Editing a minibinder against an archaeal CBS domain-containing protein

Target, a CBS domain-containing protein from Archaea: MSLTNPSLILNTSYTYESIIMVTVKDIMSSHLIYGDENSTVFDIIELMARNNVGCVVIMRSGVVKGIVTERDVVRSIYKERFNILDQKAQNIMSSPVVTTEEDQTPMLAAYIMRDKNIKKLIVMDDLDVKGIITQTDIVRNMDKVLHPCG

Starting minibinder: MMSEKEELLIKIIKRLKRKQKELTKEIIEQSDKLSEEQREVLITVVGGDSLEEKREAFEVWREIKKSQ

Predicted complex (target, then binder):
């Protein structure tokens, strides 16, 4: 019976707590707003305002084609000065989407955001969209993300 | 008189500027808890826009406002 020491079990539990880490799933938003690739930029901006979101996932026939963010809209004003609001979402969207997975660490997501110069990642399980993780999610949860034990 | 479309564009520009300020402030307030690498990554992510892009978006916003 010496092989099942209660003290060893308690020590394992204490070490196990330090392994339990905050993941992308824990801080992401599963509230996603979808738009069609042939929607106008104005339609996309209205969706953003109505739903209080900073991005819209762009779809074609049930397939994710890209994402339009507020940042994409602003950059498009620089490029297309006139009639930007009548342009199609697909003309300004970020494509292909940059993704992560639910079980990844939020700091890995931040590294991807830095390397790709983007502020949002689509969270996927294979082809299934699970949510979105943003710079805001990471910054607003820094106390959990930076210190896995507390 | 500013159209509904122009008002939405201005709101987006203002929201992005405000969000960048707020997130930068939050990172600075917790700076003593961040490693050097963590601080660099988060500041880069939040700040990412070039000065030129910000100035150009502001110029567009000002031109829209003047058309009123």
């Amino acid at each position: 019976m010496s092989l099942t020491n209660p003290s060893l079990i308690l020590n394992t539990s204490y070490t196990y707590e330090s392994i339990i880490m905050v993941t992308v799933k824990d801080i992401m938003s599963s509230h996603l707003i979808y738009g069609d690739e042939n929607s106008t930029v104005f339609d996309i901006i209205e969706l953003m305002a109505r739903n209080n979101v900073g991005c819209v996932v762009i779809m074609r026939s049930g397939v994710v084609k890209g994402i339009v963010t507020e940042r994409d809209v602003v950059r498009s004003i620089y490029k297309e000065r006139f009639n930007i609001l009548d342009q199609k979402a697909q003309n300004i969207m970020s494509s292909p989407v940059v993704t992560t997975e639910e079980d990844q660490t939020p700091m890995l997501a931040a590294y991807i955001m830095r390397d790709k110069n983007i502020k949002k990642l689509i969270v996927m399980d294979d082809l299934d969209v699970k949510g979105i993780i943003t710079q805001t999610d990471i910054v607003r949860n820094m106390d959990k993300v930076l210190h896995p034990c507390g | 008189m500013m159209s509904e479309k122009e008002e939405l564009l201005i709101k987006i520009i203002k929201r992005l500027k405000r969000k960048q300020k707020e997130l930068t402030k939050e990172i600075i307030e917790q700076s003593d808890k961040l490693s050097e690498e963590q601080r660099e990554v988060l500041i880069t992510v939040v700040g990412g826009d070039s000065l030129e892009e910000k100035r150009e978006a502001f110029e567009v916003w000002r031109e829209i406002k003047k058309s009123q």

Nothing here was measured; the structures and outcomes alike are computational predictions.

The first candidate, E4K/T44K, left the prediction essentially unchanged, and the starting design remained the current lead. In the binder's first helix, K4 turned a like-charge encounter with target E46 into a salt bridge. In the second, K44 lay against target R114 as threonine had. The better charge pairing brought no net benefit in this combination.

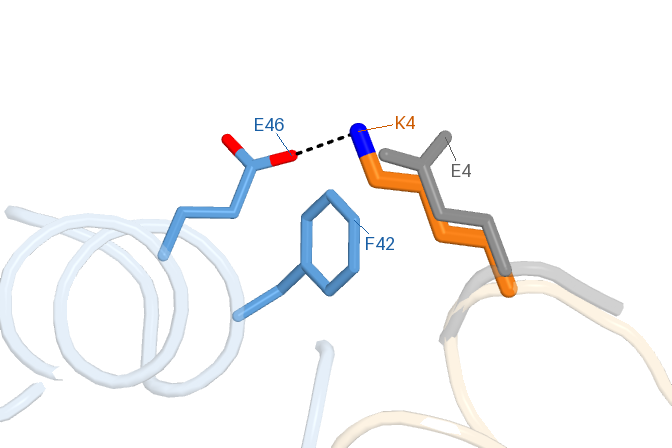
E4K beside target F42 and E46, with the old side chain gray, the new one orange and target residues blue. The close-ups each come from a single predicted structure, whose polar contacts are dashed; only those that persist from model to model count as bonds in the text.

E56W/E63Q, in the third helix, also made no appreciable difference and was set aside. Tryptophan kept the glutamate's contact with target Y78, while Q63 gave up a salt bridge to target R81, suggesting that this bridge mattered little.

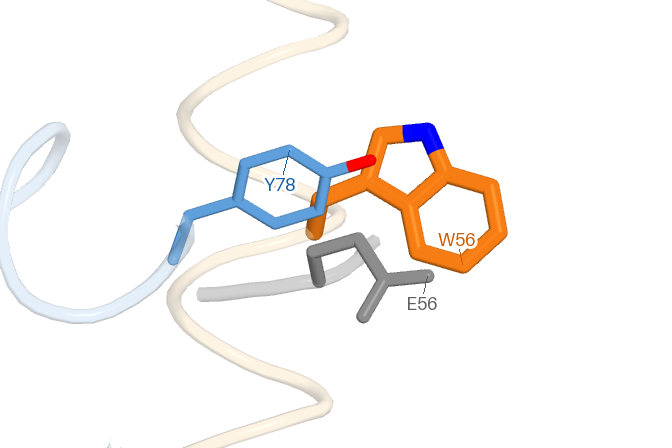
E56W beside target Y78.

With I12Y/I13Y the prediction again held level, and the lead stayed. Y12 retained the contacts with target I45 and E70 and added a hydrogen bond to the I45 backbone. Position 13 only grazed target V74 either way. The rings were tolerated without evident advantage.

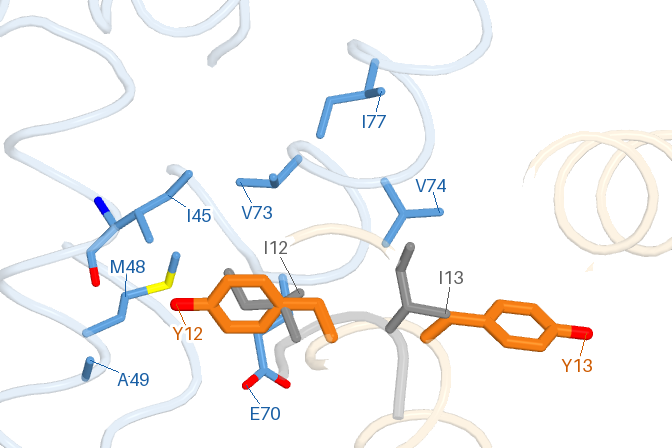
I12Y/I13Y near target I45, E70 and V74.

E26D/L42V brought a large predicted loss. Binder E26 had formed a salt bridge with target R140, and binder L42 had rested on target M142. Both replacements were shorter and may have fallen out of reach, but the complex could not be modelled reliably enough to tell.

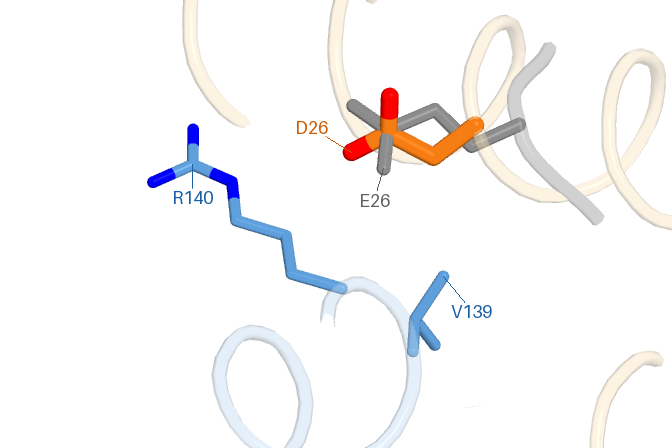
E26D with target V139 and R140.

A predicted loss followed R15N/E22R. Binder R15 had paired with target E70, and binder E22 with target R140; the replacements scarcely reached either partner. Removing complementary charges along the first helix was the likely cost.

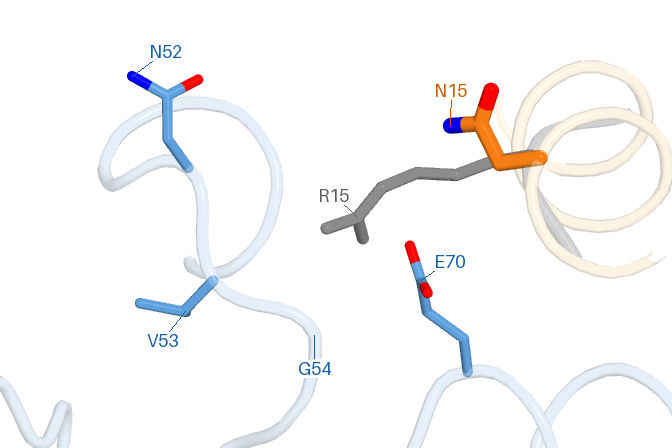
R15N near target N52, V53 and E70.

E22D/L23F/L42Q/E56M was a predicted loss as well. It altered the binder's bridge to R140, the leucine lying across target Q135, T136 and V139, and the contacts with M142 and Y78. No dependable binding arrangement emerged, so the cause remained open.

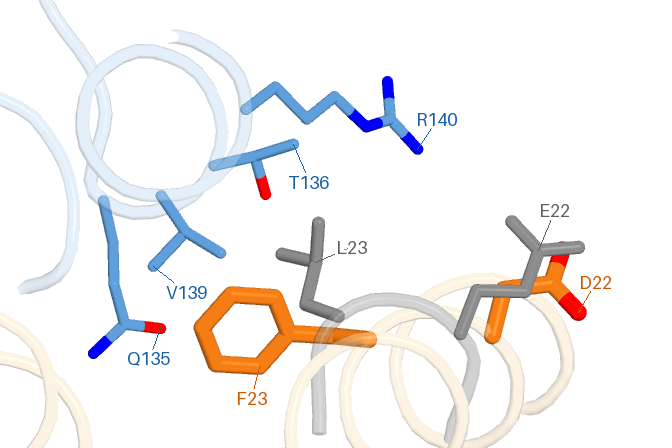
L23F and E22D with target Q135, T136, V139 and R140.

The single edit L8Y produced a large predicted gain and became the current lead. Leucine had touched target F42 and I45. Tyrosine kept both, extended across E46 and A49, and hydrogen-bonded to R50, while binder K11 gained a hydrogen bond to the target's A49 backbone. A broad ring with a polar tip appeared well suited to a nonpolar patch with a charged rim.

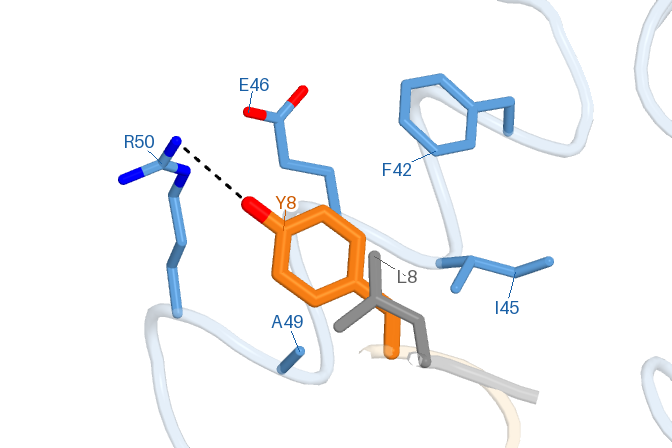
L8Y against target F42, I45, E46, A49 and R50.

Y8F/G47S gave a predicted loss against this new lead. Lacking the hydroxyl, F8 lost the bond to R50 and kept only its contact with target I45; the bond from binder K11 also disappeared. Binder position 47 remained at the fringe of target K119. The hydroxyl probably helped seat the ring, although the second edit could have contributed.

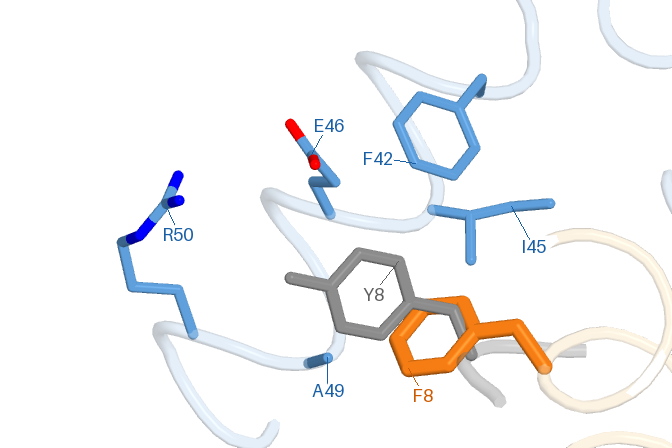
Y8F with target F42, I45, A49 and R50.

On its own, E26R caused a predicted loss. Arginine lay against target V139 and R140, but put a positive charge beside R140 where glutamate had made a salt bridge. Side-chain contact apparently did not replace the attraction in this setting.

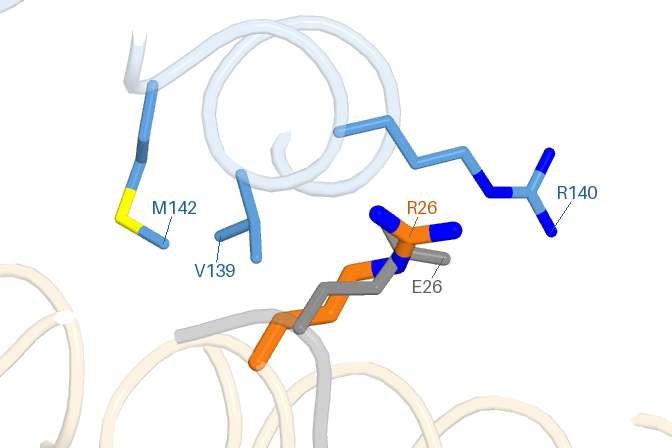
E26R beside target V139, R140 and M142.

For K19I/E26K, too, the result was a predicted loss. Binder position 19 hardly met the target before or after. K26 spread over target V139, R140 and M142 but forfeited the salt bridge, again suggesting a preference for an acid there.

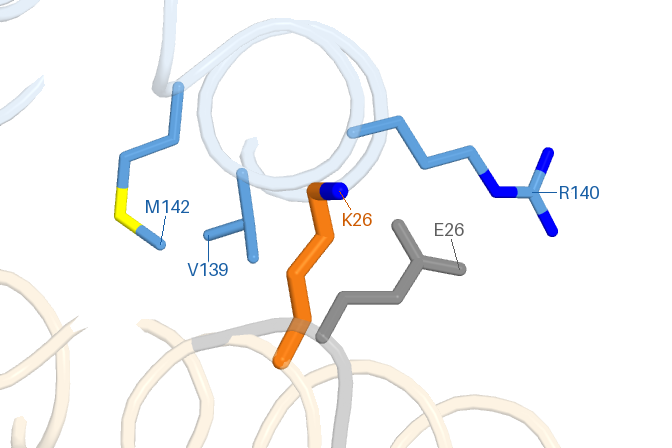
E26K beside target V139, R140 and M142.

K17L/I27V/L42F/E53L yielded a predicted gain, and all four edits joined the lead. Where binder L42 had touched only target M142, phenylalanine also reached M107, I138, V139 and L146, a hydrophobic surface well matched to a large ring. L53 traded a salt bridge with target R71 for packing against R71 and V74. V27 stayed on target V139, and position 17 made no lasting contact. The ring was a plausible contributor, but was never tested alone.

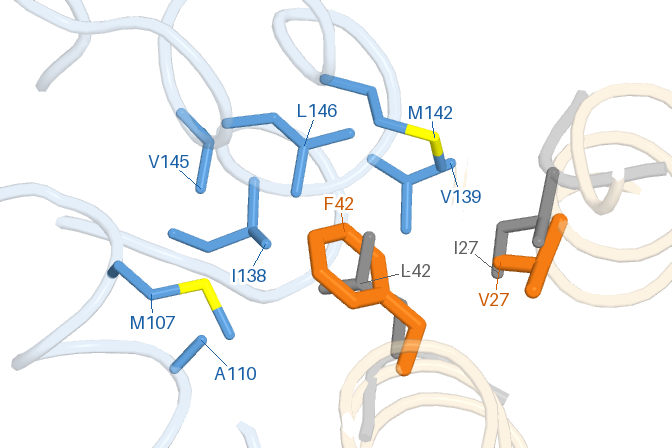
L42F and I27V among target M107, I138, V139, M142 and L146.

A large predicted loss came with K5F/L9E/E52Q/E56L. Binder L9 had nestled among target I45, I77 and F82; glutamate kept only I77 and brought a charge into nonpolar surroundings. F5 left target F42 for I84 while keeping L85, and the edits at 52 and 56 both removed salt bridges to target R75. Any of these changes could have been costly.

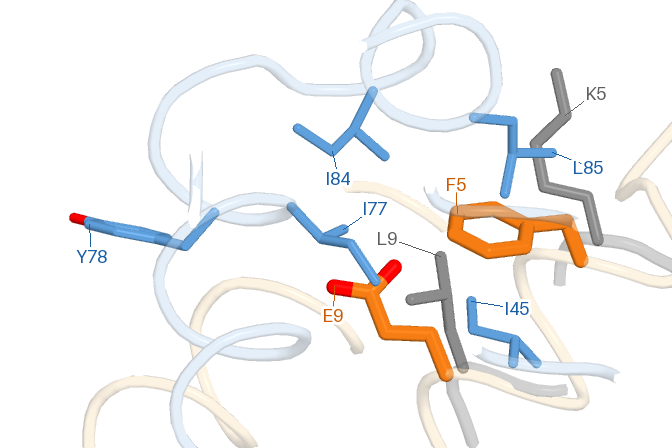
L9E and K5F near target I45, I77, I84 and L85, with the old binder laid onto the new pose.

L9M/L23Y/E26Q/R55T likewise ended in a large predicted loss. M9 exchanged target I77 for L85, and Y23 kept the leucine's neighbors. Q26 could no longer form the salt bridge to R140, and T55 lost the arginine's hydrogen bond to target Y78. The missing polar interactions offered one possible explanation.

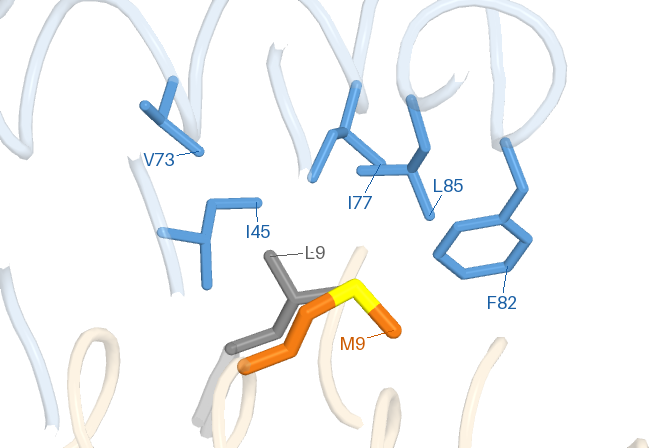
L9M among target I45, I77, F82 and L85.

L9I/V45I delivered a predicted gain and was carried forward. Binder I9 kept target I45, I77 and F82 and added L85. Binder I45, one carbon larger than valine, reached target I138 while preserving contacts with M113, R114 and Q135 and a backbone hydrogen bond to K119. Together, these conservative edits seemed to fill two sites more snugly.

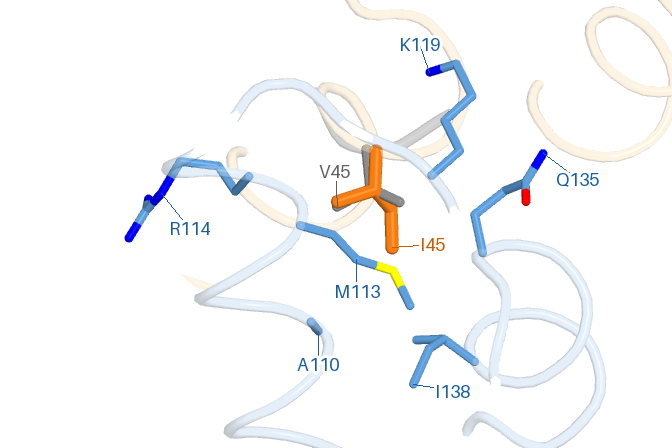
V45I among target M113, R114, K119, Q135 and I138.

I12V/E26R registered neither a predicted gain nor a loss, and was not retained. The smaller V12 kept target M48 and E70 but let go of I45 and V73, and R26 again placed like charges together at R140. The contacts did not explain why a reversal that was costly earlier was tolerated here.

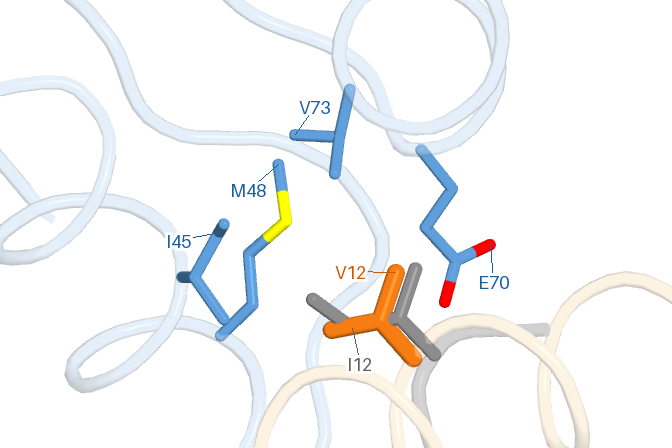
I12V with target I45, M48, E70 and V73.

K33Y had no clear predicted effect, so the lead stood. At the end of the first helix, lysine had formed a salt bridge with target D143, whereas tyrosine found no stable partner. That bridge appeared dispensable.

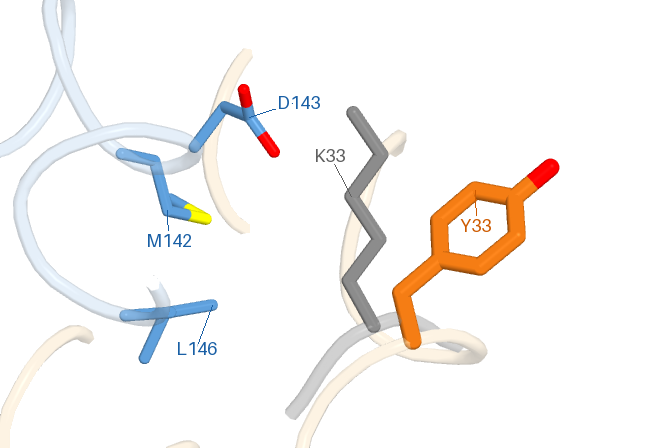
K33Y near target M142, D143 and L146.

The candidate Y8W/I12L/I13A/I45F showed a large predicted loss. It removed the tyrosine hydroxyl that bonded to target R50 and enlarged binder I45, already in contact with target M113 and I138. Crowding was conceivable, but the modelled placement was too uncertain to assign blame among the four edits.

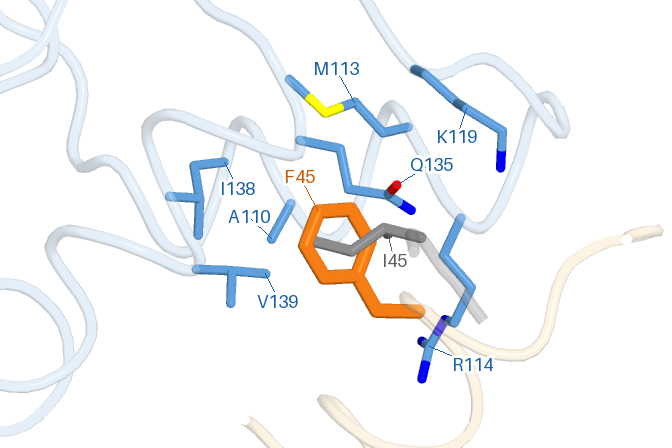
I45F among target M113, R114, Q135 and I138.

L16R/E22Q/E26D/E52W amounted to a predicted loss. R16 kept the leucine's contact with target E70 and added a salt bridge to it and a hydrogen bond to Q135, but approached the positive K120. W52 spread over target E70, R71, V74 and R75. Meanwhile, neutral Q22 and short D26 both lost their bridges to R140, which may have outweighed the additions.

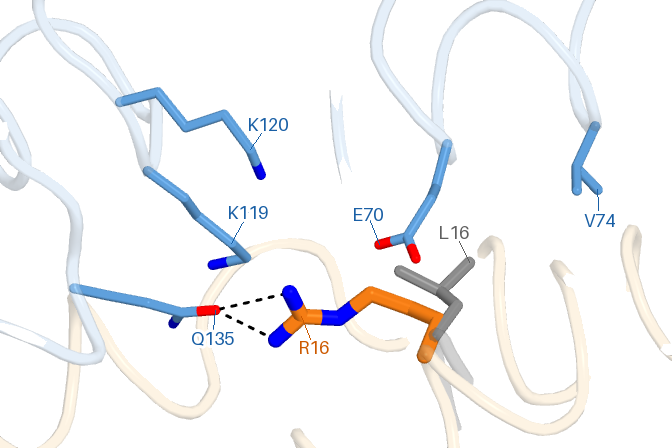
L16R near target E70, K120 and Q135.

R15I/E56I resulted in a large predicted loss. Binder R15 had hydrogen-bonded to target N52, lain against V53 and paired with E70; isoleucine only brushed E70. I56 touched target V74, R75 and Y78 but lost the salt bridge to R75. Since an earlier candidate had tolerated tryptophan at 56, the missing arginine was the stronger suspect.

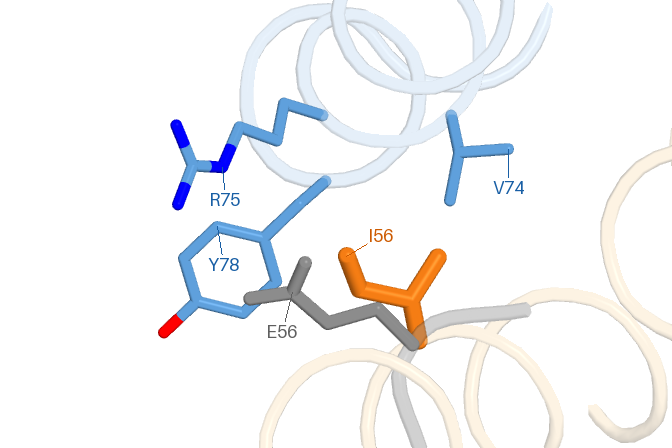
E56I beside target V74, R75 and Y78.

The best design overall carried L8Y/L9I/K17L/I27V/L42F/V45I/E53L. It represented a large predicted gain over the start, with a confidently modelled interface.

Final minibinder: MMSEKEEYIIKIIKRLLRKQKELTKEVIEQSDKLSEEQREVFITIVGGDSLELKREAFEVWREIKKSQ

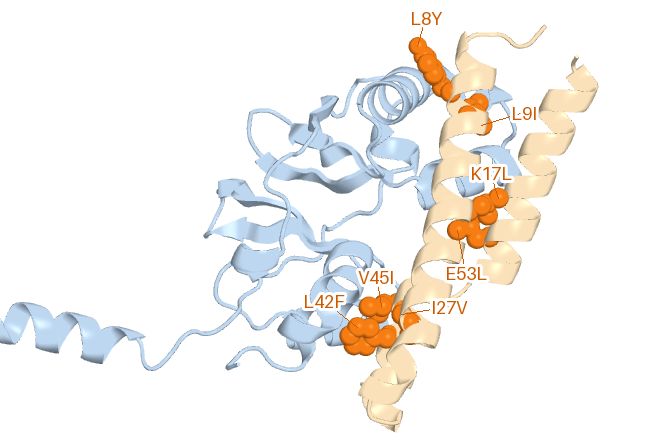
The final complex, with the target pale blue, the binder pale orange and side chains that differ from the start as orange spheres.

The predictions favor a binder that covers two hydrophobic regions of this target. At the first, the best-supported choice is tyrosine at binder position 8, lying over target F42 and A49 and bonding to R50, with isoleucine at 9 against target I45, I77, F82 and L85. At the second, around target M107, M113, I138 and M142, they favor phenylalanine at binder position 42 and isoleucine at 45, though these, like I9, were only tested alongside other edits.

Between and beside these regions, the predictions favor a long, basic side chain at binder position 15 for target N52 and E70, and glutamates at 22 and 26 for target R140. Positions 12 and 33 appear more forgiving. Changes to avoid, mostly on the evidence of combined edits, are removing the hydroxyl at 8, placing a charge at 9, using a small or polar residue at 42 or an aromatic one at 45, and giving up the charge pairs at 15, 22 and 26.